The starting design is an antibody Fv, a paired heavy-chain and light-chain variable domain, modelled against a DUF1871 family protein from an unclassified Paenibacillus.

Target sequence: MNISYDKVEDVINKWDPINLFPLFPPDEYKKEIDFIANFTKKSNDTKEIANYIYVIFTEHFGETVFDKDRDECLTIANSLLE

Starting design: VH: EVQLQQSGTVLARPGASVKMSCEASGYNFTSNFIHWLKKRPGQGLEWIGTILPASGAASYNQRFKGKAKLTAVTSTSTAYMELSSLTNEDSAVYYCTRNTNDVLTDEYRMYWGQGTTLTVSS VL: DIQMTQTTSSLSASLGDRVTISCRASQDISGYVTWYQQKPDGTVKLLIYYTSDLASGVPSRFSGSGSGTDYSLTISNLEQEDVANYFCQQSESRPATFGGGTKLEIK

Numbering runs sequentially along each chain, without a standard antibody scheme. Every structure and outcome here is computed, and nothing has been measured.

The Fv sits over a largely hydrophobic target loop running from I18 to P26, with both chains gathered around the target's P22, L23 and F24. Heavy-chain CDR-H3 also reaches the target's helices at W15 and T75, while CDR-H1 and CDR-H2 meet another target loop at T64 and V65.

Trial 1 changes S to G at light-chain position 91, in CDR-L3, where the serine grazes the target's F21, P22, F24, P25 and P26. With this mutation, the complex is predicted to be more stable. Glycine stays near most of that stretch, and heavy-chain Y108 gains contact with the target's P22. Removing the side chain may give the loop room to settle. G91 joins the running best.

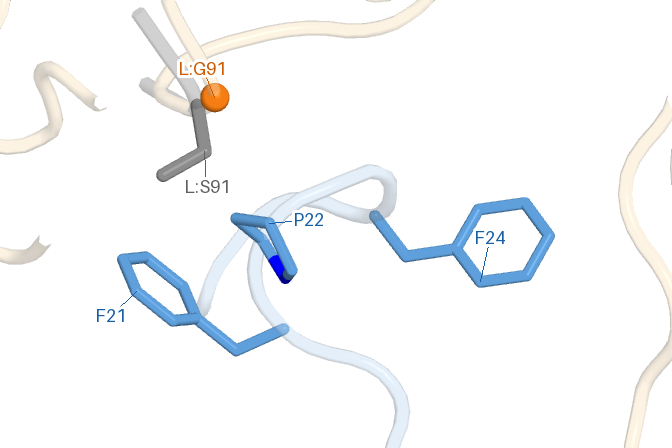
Light-chain S to G at position 91 beside target F21, P22 and F24, with the old side chain gray, the new one orange and the target blue. Each close-up shows one of several predicted models, with close polar atoms joined by dashes; only those that persist from model to model count as bonds in the text.

Trial 2 changes G to L at light-chain position 91, where glycine only brushes the target loop. With leucine in place, the binder plausibly binds worse in the model. Leucine presses against the target's P22 through P25, but heavy-chain W47 loses the target's F24 and light-chain A96 loses its L23. Despite some new contacts elsewhere, the bulk seems to crowd the loop. Glycine stays.

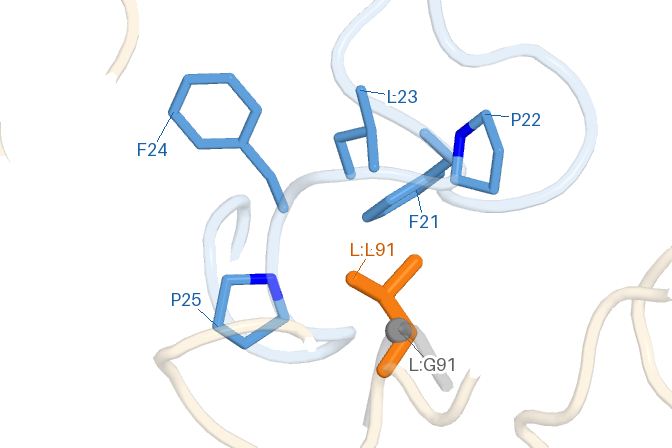
Light-chain G to L at position 91, with target F21 through P25.

Trial 3 changes N to D at heavy-chain position 32, in CDR-H1, where the asparagine just reaches the target's N19. Predicted binding strength seems about level with the running best. Aspartate forms a hydrogen bond to that residue, perhaps only repaying the cost of shielding a charge from water. The mutation is not kept.

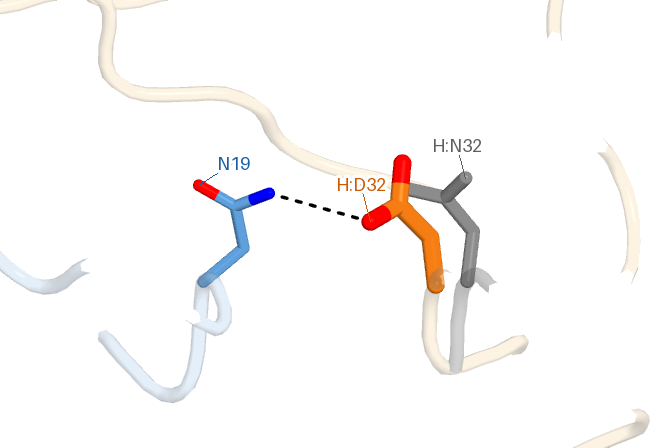
Heavy-chain N to D at position 32, with target N19.

Trial 4 changes F to D at heavy-chain position 33, whose ring rests on the target's I18 and L20. The complex is expected to be far less stable. No reliable pose emerges, so there are no new contacts to read. A short, charged side chain is probably a poor substitute for a ring covering hydrocarbon. Phenylalanine stays.

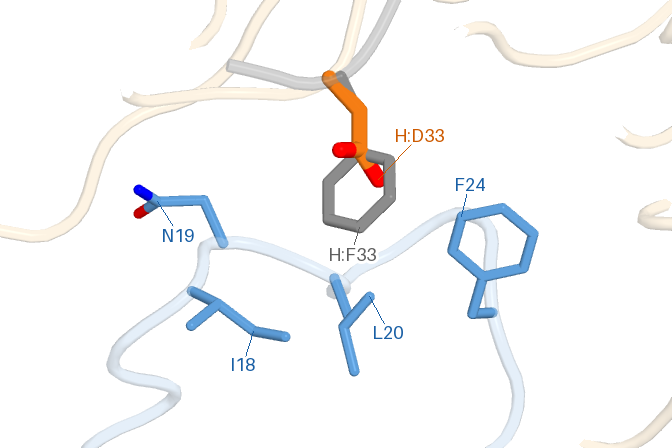
Heavy-chain F to D at position 33, with target I18, N19, L20 and F24.

Trial 5 changes S to Y at light-chain position 93, a CDR-L3 residue in faint contact with the target's P25. The modelled variant plausibly binds worse and is dropped. Tyrosine gets no better hold on the proline, while heavy-chain S31 gains a hydrogen bond to the target's D67. These contacts do not explain the decline.

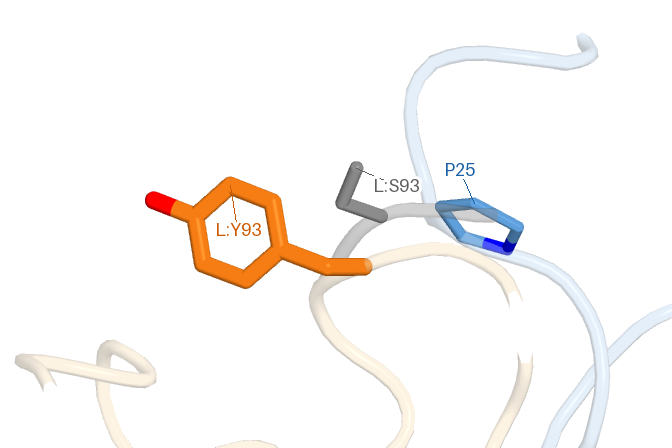
Light-chain S to Y at position 93, with target P25.

Trial 6 changes A to L at heavy-chain position 54, in CDR-H2, where alanine lies against the target's T64. Computed binding strength is roughly unchanged. Leucine touches the same threonine and finds no new partner, so its extra carbons seem to add little. Alanine stays.

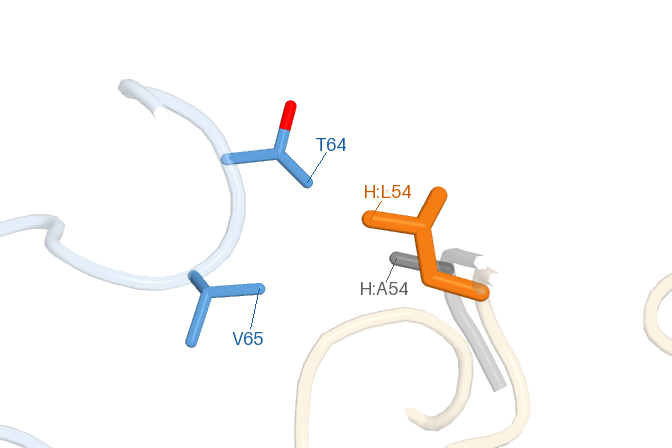
Heavy-chain A to L at position 54, with target T64 and V65.

Trial 7 changes Q to F at light-chain position 89, where the CDR-L3 glutamine hydrogen-bonds to the backbone of the target's P22. Given this mutation, the predicted complex is less stable. The binder adopts a different pose, with the ring against the target's F24 and P25. Phenylalanine cannot supply the hydrogen bond, which may help hold the loop in position. Glutamine stays.

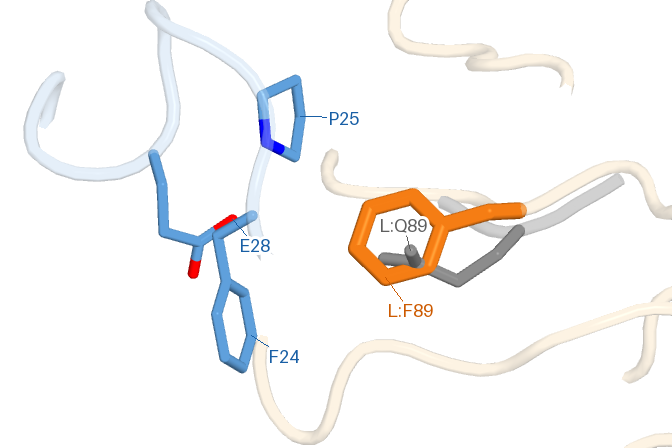
Light-chain Q to F at position 89, with the old binder laid onto the new pose and target F24, P25 and E28 drawn.

Trial 8 changes Y to W at light-chain position 50, in CDR-L2. In the running best, this tyrosine only skims the target's K14 and F21. With tryptophan in place, the binder is predicted to bind far better. The broader ring packs against the target's F21, a likely source of the gain. Contacts also shift elsewhere: heavy-chain F33, N99 and N101 pick up the target's F24, P22 and D16 respectively, while heavy-chain W47 and Y108 each lose a partner. W50 is carried forward.

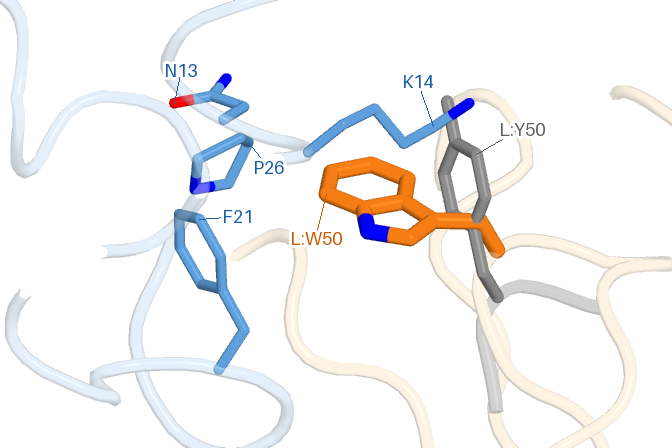
Light-chain Y to W at position 50, with target N13, K14, F21 and P26.

Trial 9 changes F to Y at heavy-chain position 33, which now touches the target's I18, L20 and F24. Predicted binding strength comes out higher than for the running best. Tyrosine keeps the target's L20 and F24 but lets go of I18. Unlike aspartate, it preserves the aromatic ring, though no new hydrogen bond appears to explain its advantage over phenylalanine. Y33 is carried forward.

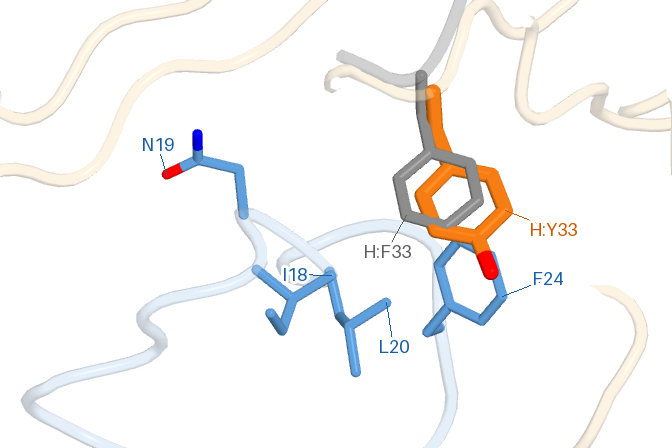
Heavy-chain F to Y at position 33, with target I18, N19, L20 and F24.

Trial 10 changes N to Y at heavy-chain position 101, in CDR-H3. The asparagine sits against the target's D16, and its backbone hydrogen-bonds to the target's N19. With tyrosine there, the modelled complex is far less stable. The backbone bond survives, but the side chain trades D16 for the target's W15. Heavy-chain L104 loses the target's E72, and heavy-chain M110 loses its P22. The large ring may displace CDR-H3. Asparagine stays.

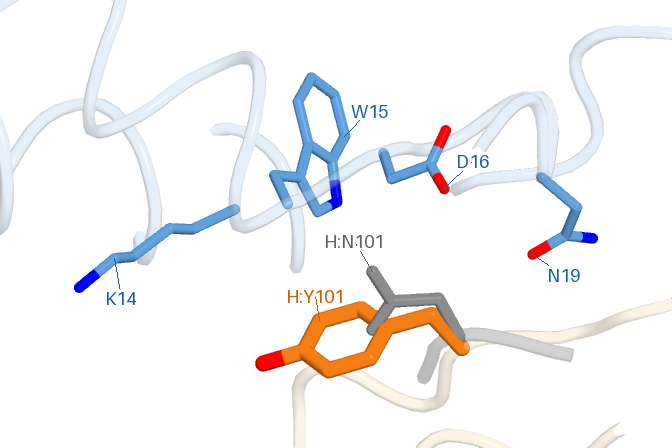
Heavy-chain N to Y at position 101, with target K14, W15, D16 and N19.

Trial 11 changes L to K at heavy-chain position 52, a CDR-H2 leucine nestled against the target's V65. The variant is expected to bind far worse. Lysine hardly reaches the valine, so the likely cost is replacing a hydrophobic contact with a charge that has no partner. Leucine stays.

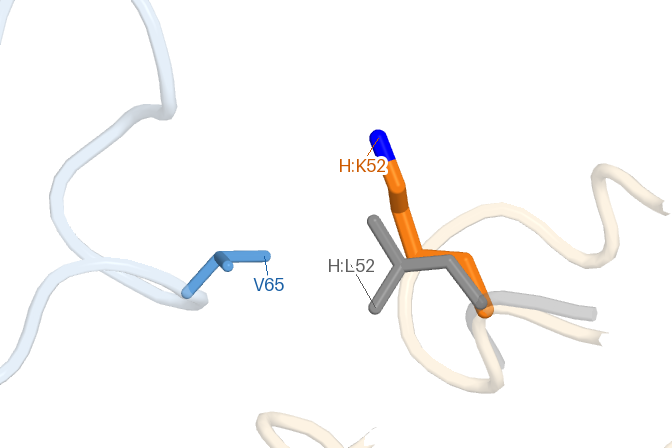
Heavy-chain L to K at position 52, with target V65.

Trial 12 changes R to M at light-chain position 94, in CDR-L3. The arginine lies along the target's F24 and P25 and forms a salt bridge with its E28. Predicted binding strength seems much the same. Methionine keeps the packing without the salt bridge, suggesting that the charge adds little. The mutation is not kept.

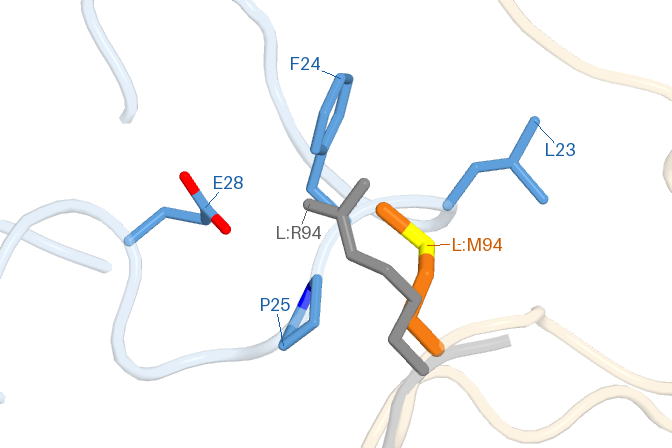
Light-chain R to M at position 94, with target L23, F24, P25 and E28.

Trial 13 changes L to I at heavy-chain position 104, where CDR-H3 leans on the target's helical E72 and T75. The complex is predicted to be about as stable as before. Isoleucine meets both residues too, so the branching of the side chain appears unimportant. Leucine stays.

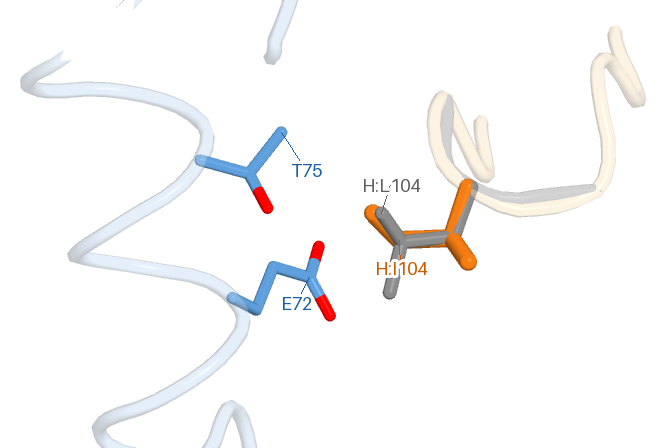
Heavy-chain L to I at position 104, with target E72 and T75.

Trial 14 changes N to V at heavy-chain position 32, which by now hydrogen-bonds to the target's N19. In the model, the variant plausibly binds about as well. Valine gives up the bond and makes only slight contact. Together with the aspartate result, this suggests the bond is worth little. Asparagine stays.

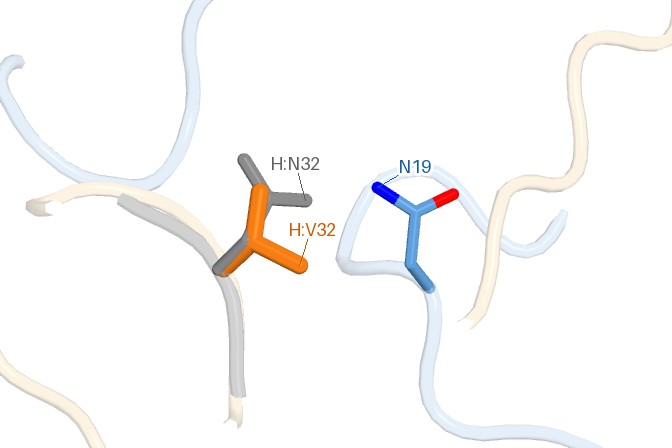
Heavy-chain N to V at position 32, with target N19.

Trial 15 changes S to F at heavy-chain position 31, a CDR-H1 serine touching the target's V65. Computed binding strength is lower than for the running best. The ring covers the target's T64 and V65, and light-chain D53 gains a salt bridge to the target's K14. However, heavy-chain L52 loses the valine, so the ring may be displacing a more useful neighbor. Serine stays.

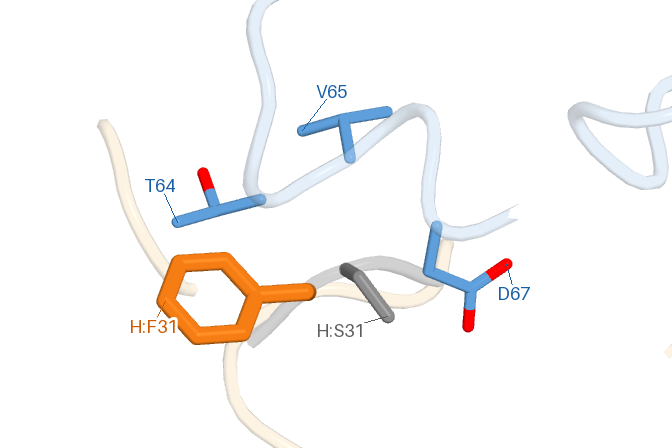
Heavy-chain S to F at position 31, with target T64, V65 and D67.

Trial 16 changes N to H at heavy-chain position 101, where asparagine contacts the target's D16 and N19. The complex is expected to be about equally stable. Histidine keeps both contacts, probably because its smaller, polar ring fits where tyrosine's does not. Heavy-chain M110 again loses the target's P22, so that loss alone is unlikely to explain the tyrosine result. Asparagine stays.

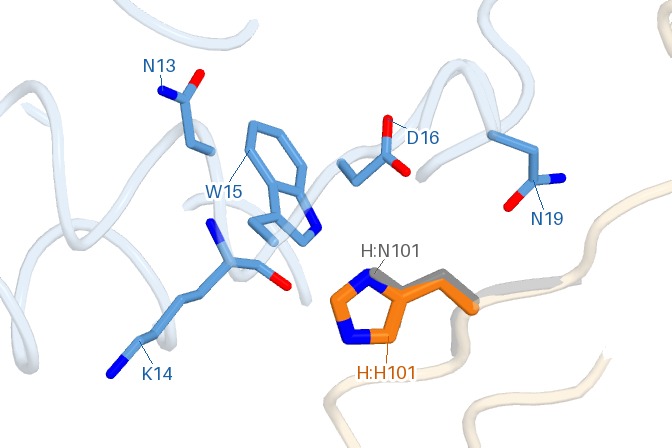
Heavy-chain N to H at position 101, with target N13, K14, W15, D16 and N19.

Trial 17 changes L to A at heavy-chain position 104, where leucine rests on the target's E72 and T75. With alanine in place, the modelled binder plausibly binds about the same. Little contact with that helix remains, while heavy-chain N99 gains packing against the target's F21. As with isoleucine, the position seems forgiving. Leucine stays.

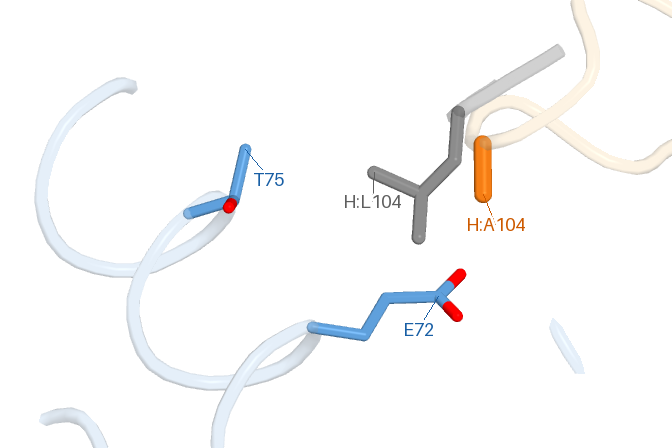
Heavy-chain L to A at position 104, with target E72 and T75.

The overall best design carries S to G at light-chain position 91, Y to W at light-chain position 50 and F to Y at heavy-chain position 33. It is predicted to bind far better than the starting design, and its interface is modelled with confidence.

Final design: VH: EVQLQQSGTVLARPGASVKMSCEASGYNFTSNYIHWLKKRPGQGLEWIGTILPASGAASYNQRFKGKAKLTAVTSTSTAYMELSSLTNEDSAVYYCTRNTNDVLTDEYRMYWGQGTTLTVSS VL: DIQMTQTTSSLSASLGDRVTISCRASQDISGYVTWYQQKPDGTVKLLIYWTSDLASGVPSRFSGSGSGTDYSLTISNLEQEDVANYFCQQGESRPATFGGGTKLEIK

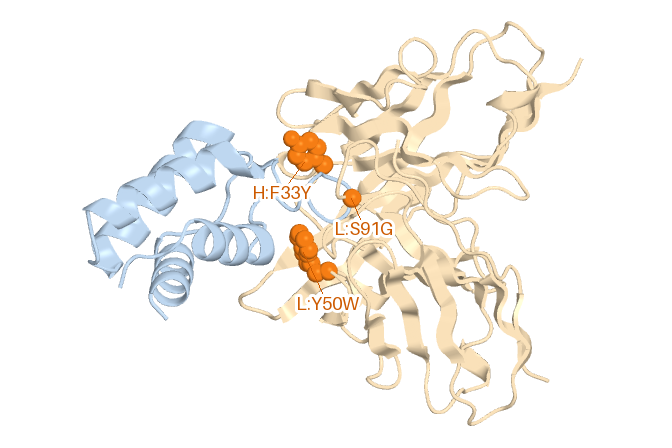
The whole final complex, with the target pale blue, the binder pale orange and the side chains that differ from the start as orange spheres.

The predictions favor a binder that cradles the target's L20 to P26 loop: tryptophan at light-chain 50 against F21, tyrosine at heavy-chain 33 against L20 and F24, and glycine at light-chain 91 to leave room. They also favor glutamine at light-chain 89 for the target's P22 backbone, leucine at heavy-chain 52 for its V65, and a modest polar side chain, asparagine or histidine, at heavy-chain 101 beside its D16.

Heavy-chain 32, 54 and 104 and light-chain 94 tolerate the substitutions tried. The models disfavor charged replacements for the hydrophobic contacts at heavy-chain 33 and 52, and bulky side chains at heavy-chain 31 and 101 or light-chain 89, 91 and 93. On this target, added bulk seems to pay only where it improves the fit without crowding out useful contacts.